Scientist: Which surface of the target, a DUF1905 domain-containing protein from Actinomycetota, does this 64-residue minibinder cover?

The target sequence is: MPAPETPQSLAHTFTAPIQKDGAFATYVTVPDSAELLGTRRPVKVGGTIDGHPFNATLMPSGEGPHWLPLKIALCRLIGKDAAGVEVSVHLDQRLS

The starting binder is: NELLREARKMFKRIRKYFKKRVRIFKLRLRGRNYIVSFDFNDGEVYVANEDSELIRTFKFSELQ

The two are predicted to dock like this:
Amino acid sequence: MPAPETPQSLAHTFTAPIQKDGAFATYVTVPDSAELLGTRRPVKVGGTIDGHPFNATLMPSGEGPHWLPLKIALCRLIGKDAAGVEVSVHLDQRLS
Amino acid sequence: NELLREARKMFKRIRKYFKKRVRIFKLRLRGRNYIVSFDFNDGEVYVANEDSELIRTFKFSELQ
């Protein structure tokens, strides 16, 4: 499927712990994202994390699922940046 | 241009080890940090900046 010119709806909701043990400083693993998206390549998405709007590029992890990096500004808004702390993620749109 | 040169150096070191895995490296260049991902399954390199944005994609054909 070619990259969309308009955002495509997603409906992927999960909770996940913050991870700091990888290449990105702060991230979460997106469960089942390769199956959901039909690819392991980078995919830009939008949605909310703990109710705060965000856009990010889901990045390949070398495993099955993608990593969702958390920007410093978002971590400050949600008041969370420590490993093991859980966030609530709603992926609402696929932007690429 | 500099990112392509750095990706070429990394590729020469790693291509002989694995063919069907994603390998991820940190790169510091001119005081900025990057995440460089080699996708051996699709033959592509992804470069992300410190804000976790994808800023460059190269094909393995560009690295040889």
């Amino acid at each position: 499927m070619p990259a969309p010119e308009t955002p495509q709806s997603l409906a992927h909701t999960f909770t996940a712990p913050i991870q700091k043990d990888g290449a990105f400083a702060t991230y979460v693993t997106v469960p089942d994202s390769a199956e959901l998206l039909g690819t392991r390549r980078p995919v830009k998405v939008g949605g909310t994390i703990d109710g705060h709007p965000f856009n990010a590029t889901l990045m390949p992890s070398g495993e099955g699922p993608h990593w969702l990096p958390l920007k410093i500004a978002l971590c400050r808004l949600i008041g969370k940046d420590a490993a093991g702390v859980e966030v609530s993620v709603h992926l609402d749109q696929r932007l690429s | 241009n500099e990112l392509l040169r750095e990706a070429r150096k990394m590729f020469k070191r790693i291509r002989k080890y694995f063919k069907k895995r994603v390998r991820i490296f940190k790169l510091r260049l001119r005081g900025r940090n990057y995440i460089v991902s080699f996708d051996f399954n699709d033959g592509e390199v992804y470069v992300a900046n410190e804000d976790s944005e994808l800023i460059r994609t190269f094909k393995f054909s560009e690295l040889q």

Colleague: It covers mostly loops, including target Ala23 and Phe24, Arg41 and Pro42, and Pro60 through Gly62, along with strand residues Trp67 and Pro69. The binder meets them with three strands and nearby loops. All structures and outcomes here are computed, and none is measured. Each mutant is compared with the parent, the best design so far.

Scientist: What do I24T and Y46R do together in the binder's first and third strands?

Colleague: They give a predicted loss. In the parent, Ile24 rests against target Ala23, Ser61 and Trp67, and Tyr46 against target Pro42 and Pro60. The mutant cannot be placed reliably. Both substitutions may weaken nonpolar packing, but their effects are not separated.

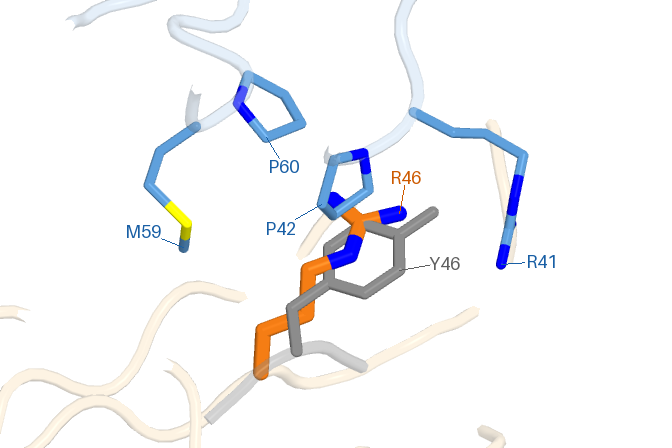
Y46R is shown near target Arg41, Pro42, Met59 and Pro60, with the old side chain gray, the new one orange and target residues blue. Here and below, any dashes link polar atoms that lie close in one sampled model; the discussion ignores those that don't recur across predictions.

Scientist: And I35Y with E44Q?

Colleague: That pair is computed to be unfavorable. Binder Ile35, in the second strand, contacts target Ala23 and Phe24, while Glu44, in the third, grazes target Arg41. No dependable pose remains, so added bulk and lost charge are both possible causes.

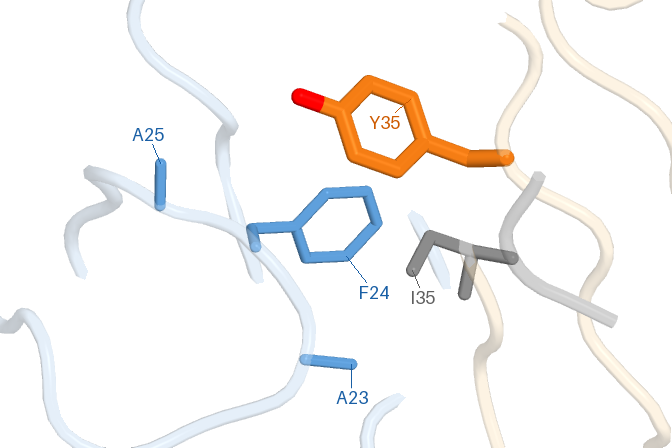
I35Y is shown near target Ala23, Phe24 and Ala25.

Scientist: What about Y46A alone?

Colleague: It is a predicted loss, and the binder's placement becomes uncertain. Aromatic rings stack well on prolines, and alanine's methyl group probably cannot cover target Pro42 and Pro60 as tyrosine does.

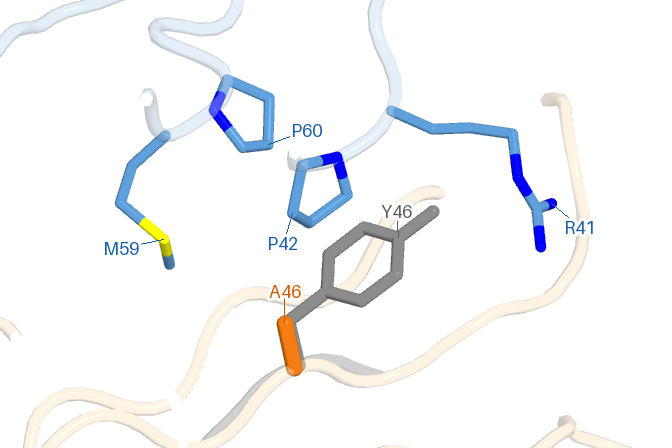
Y46A is shown near target Arg41, Pro42, Met59 and Pro60.

Scientist: How does E44V fare?

Colleague: It is computed to be unfavorable, with no settled pose. Glutamate's marginal contact with target Arg41 hardly explains that, although its negative charge may attract the arginine at a distance.

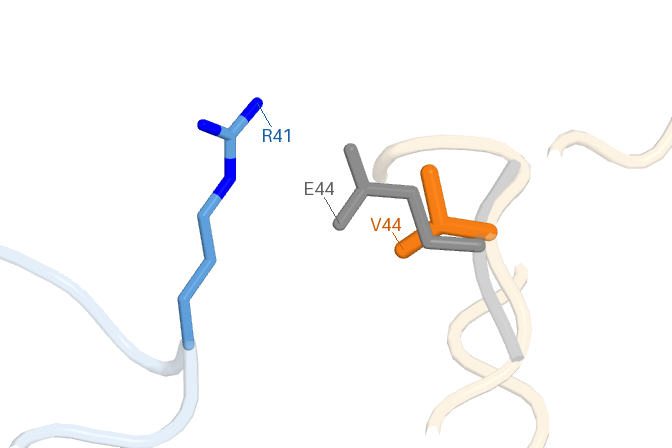
E44V is shown beside target Arg41.

Scientist: And Y46V?

Colleague: This is also a predicted loss, without a reliable pose. Valine is hydrophobic and suits strands, so those properties seem insufficient. The two target prolines probably need the ring's reach and flat face.

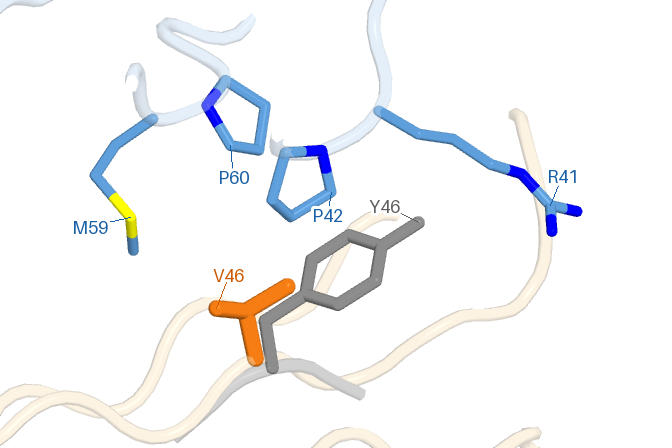
Y46V is shown near target Arg41, Pro42, Met59 and Pro60.

Scientist: What happens with D42N and L54A, both in binder loops?

Colleague: The prediction is essentially unchanged, so the parent stays. Asp42's salt bridge with target Arg41 becomes simple packing, and alanine loses Leu54's contact with target Pro42. New contacts may compensate: binder Glu53 meets target Lys71, and binder Ile55 meets target Thr57 and Met59.

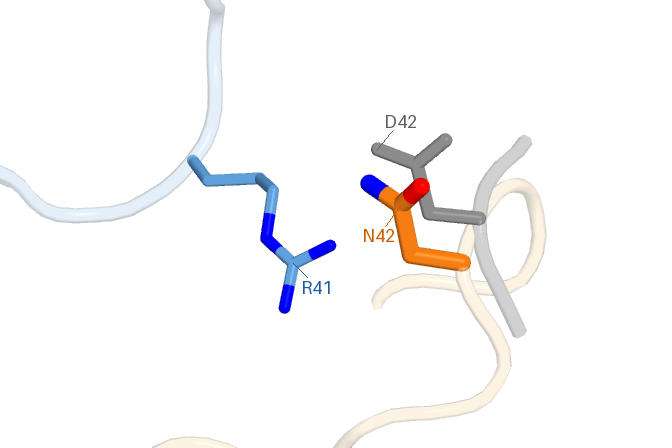
D42N is shown beside target Arg41.

Scientist: Suppose K26Y accompanies Y46V?

Colleague: The predicted loss is large. The parent's Lys26, in the first strand, lies against target Ala23, and its Tyr46 covers the prolines. The mutant has no trustworthy placement. Since Y46V alone costs less, K26Y appears to add harm in this combination.

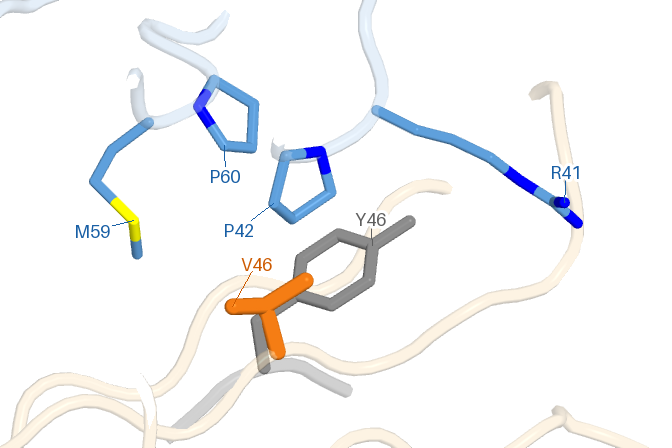
Y46V is shown with target Arg41, Pro42, Met59 and Pro60.

Scientist: What does E44D do?

Colleague: It is computed to be about neutral and is not kept. Aspartate still just brushes target Arg41, and binder Leu54 picks up target Thr57. Set beside the valine result, this suggests that charge matters more than length at position 44.

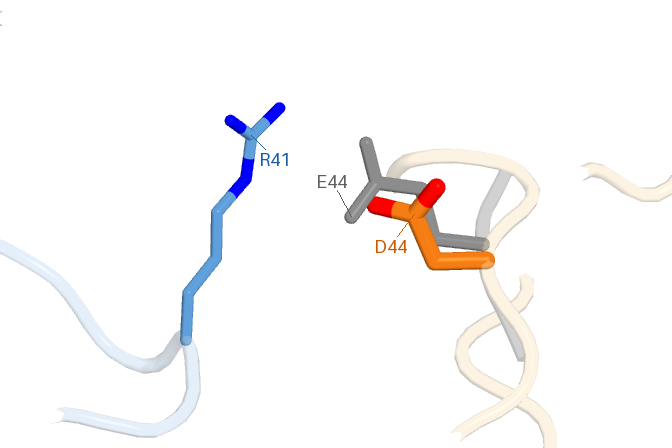
E44D is shown beside target Arg41.

Scientist: And L54H?

Colleague: There is no clear predicted change, and leucine stays. Histidine keeps the contact with target Pro42 and adds Thr57 and Met59, so touching more of the target need not improve a design.

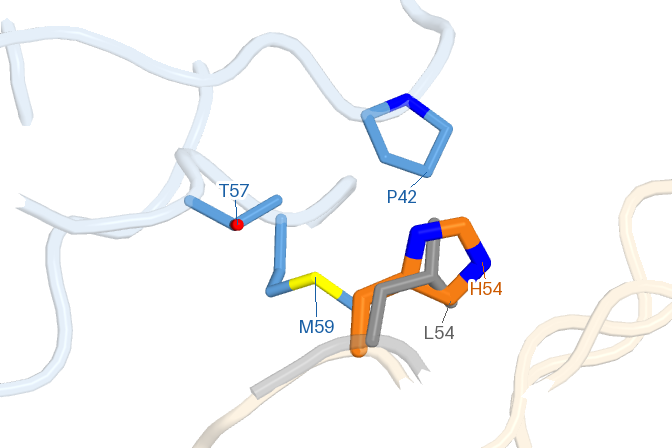
L54H is shown near target Pro42, Thr57 and Met59.

Scientist: How about two loop prolines, V22P and L54P?

Colleague: Together they are computed to be unfavorable. In the parent, Val22 sits against target Pro60 and Gly62, and Leu54 against target Pro42. The mutant's pose is uncertain. Proline restricts the backbone and removes its amide hydrogen, which could disturb either loop.

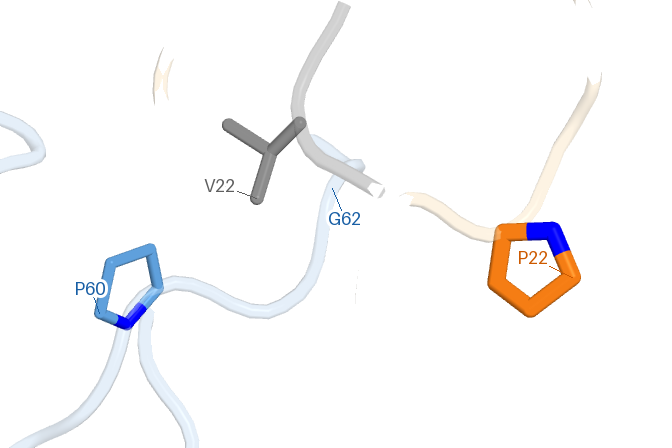
V22P, laid onto the earlier design's pose, is shown near target Pro60 and Gly62.

Scientist: What comes of D39N with S52L?

Colleague: They bring a large predicted gain, and this mutant becomes the parent. In a binder loop, Ser52 touches target Phe24 and Pro69, whereas Leu52 also reaches target Tyr27. In the second strand, Asp39 has no persistent contact, whereas Asn39 lightly touches target Arg40 and Arg41. Leucine plausibly suits the nonpolar rings better than serine, but neither substitution is tested alone.

The pose also shifts. Binder Arg21 and Lys26 form salt bridges with target Glu63 and Asp21, respectively, and binder Val22 reaches target Arg40. Binder Lys26 and Ile35 both leave target Ala23.

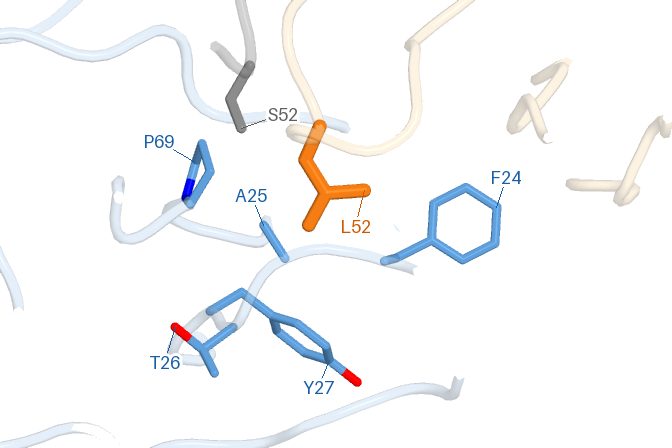
S52L is shown near target Phe24, Ala25, Thr26, Tyr27 and Pro69.

Scientist: On that parent, what does D42Y do?

Colleague: It is computed to be strongly unfavorable. Tyrosine still lies against target Arg41 but cannot form aspartate's salt bridge. Binder Asn39 gains a hydrogen bond to the backbone of target Arg40, while binder Val22, Tyr46 and Leu52 lose target Arg40, Arg41 and Phe24, respectively. Because asparagine is tolerated in the earlier pair, tyrosine's bulk may matter alongside the missing charge.

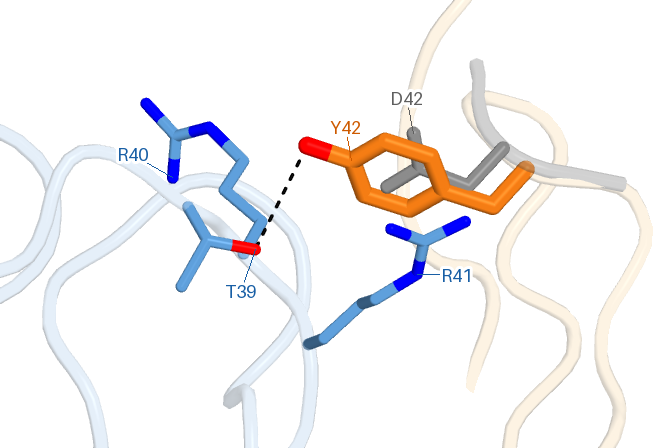
D42Y is shown near target Thr39, Arg40 and Arg41.

Scientist: And R5K, in the binder's helix?

Colleague: The prediction stays about level, and the parent stands. Both side chains are positive, and neither makes lasting contact with the target.

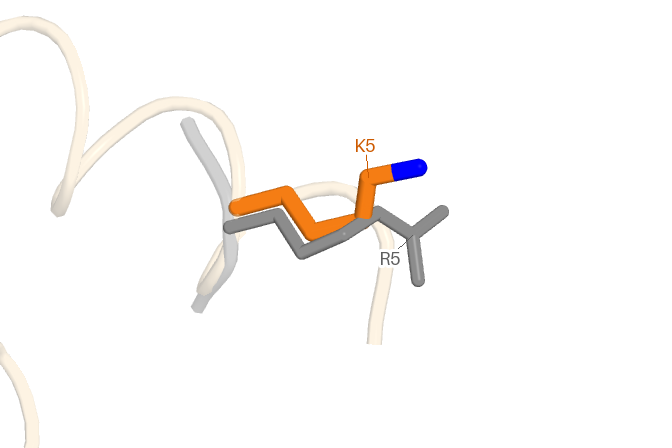
R5K is shown with no target residue close enough to draw.

Scientist: What about L54K?

Colleague: That is a large predicted loss. This parent's Leu54 nestles against target Pro42 and Met59, and with lysine no reliable pose emerges. Histidine, and alanine in a pair, are tolerated on the earlier parent, so the trouble may be a charge beside nonpolar residues and near the target's arginines.

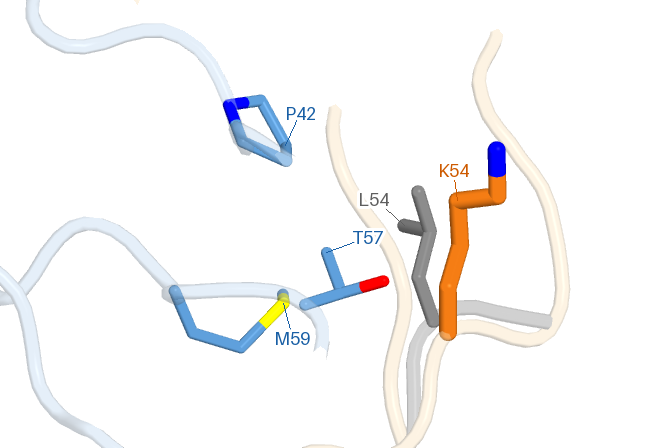
L54K, laid onto the earlier design's pose, is shown near target Pro42, Thr57 and Met59.

Scientist: How does V22S fare?

Colleague: It is computed to be strongly favorable and is carried into the new parent. Val22 contacts target Arg40 and Gly62 and makes a backbone hydrogen bond to target Glu63. Serine keeps only the Gly62 contact. Elsewhere, binder Ser37 gains a hydrogen bond to the backbone of target Pro60, binder Ala48 meets target Met59, and binder Leu52 adds target Ala25, while binder Tyr46 leaves target Arg41. The local contacts do not explain the gain, but a smaller side chain may let the strands settle better.

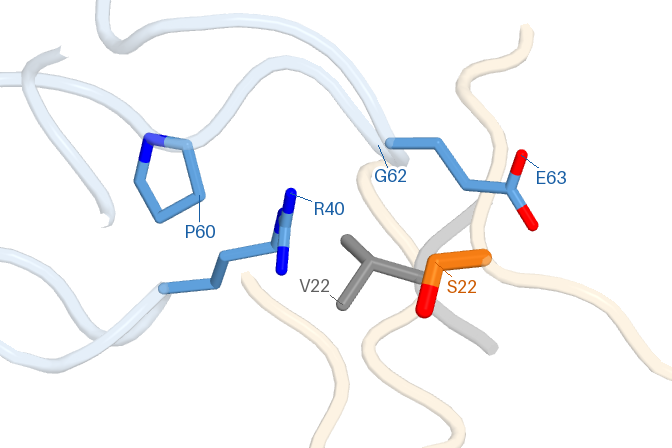
V22S is shown near target Arg40, Pro60, Gly62 and Glu63.

Scientist: What if D42Y now comes with A48L?

Colleague: The result is a predicted loss. Tyr42 contacts target Arg40 and Arg41 without the salt bridge, and Leu48, in the third strand, touches target Met59 as alanine does. The binder shifts: its Ile24 trades target Ser61 for Ala23 and Phe24, its Asn39 hydrogen-bonds to the backbone of target Arg40, and its Arg21 and Ser22 lose target Glu63 and Gly62. The loss is milder than for D42Y alone, but the parent differs, so A48L cannot be credited.

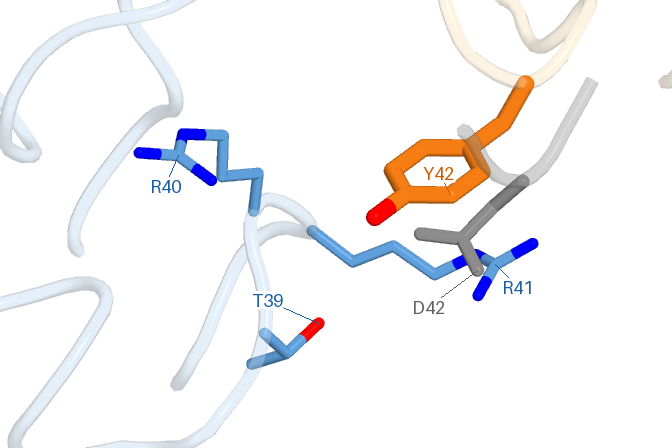
D42Y is shown with target Thr39, Arg40 and Arg41.

Scientist: And R21G?

Colleague: It is computed to be roughly neutral and is not kept. The loop arginine leans on target Glu63, which glycine scarcely reaches. Binder Ser22 gains a backbone hydrogen bond to that glutamate, and binder Tyr46 and Leu54 add target Arg41 and Thr57. Binder Ser37 loses its hydrogen bond, and binder Leu52 loses target Ala25. These exchanges may cancel.

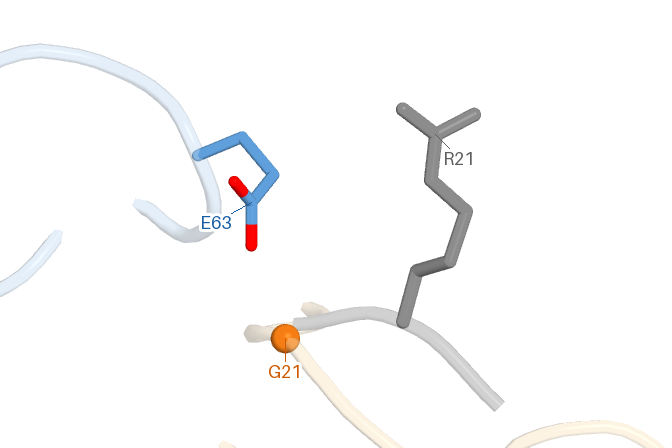
R21G is shown beside target Glu63.

Scientist: Which design is best overall?

Colleague: The one carrying V22S, D39N and S52L shows a large predicted gain over the start and has a confidently modelled interface.

Its sequence is: NELLREARKMFKRIRKYFKKRSRIFKLRLRGRNYIVSFNFNDGEVYVANEDLELIRTFKFSELQ

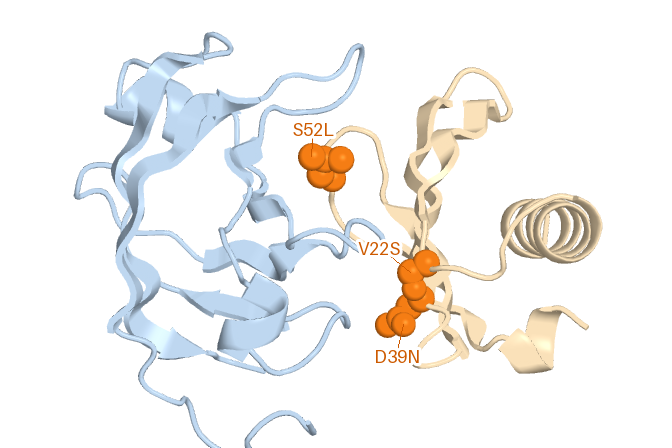
The whole final complex is shown with the target pale blue, the binder pale orange and the side chains that differ from the start as orange spheres.

Scientist: So what does this target want from a binder?

Colleague: The predictions favor nonpolar cover for its rings: binder Tyr46 over target Pro42 and Pro60, and binder Leu52, assessed only together with Asn39, against target Phe24, Ala25, Tyr27, Trp67 and Pro69. Binder Ile24 and Ile35 extend that packing, and a small serine is preferred to valine at position 22, beside target Gly62.

They also favor matched charges, with acidic binder residues 42 and 44 at target Arg41, and binder Lys26 at target Asp21. Position 54 allows some variety. They disfavor lysine there, alanine or valine at 46, tyrosine at 42, valine at 44, and prolines at 22 and 54 together.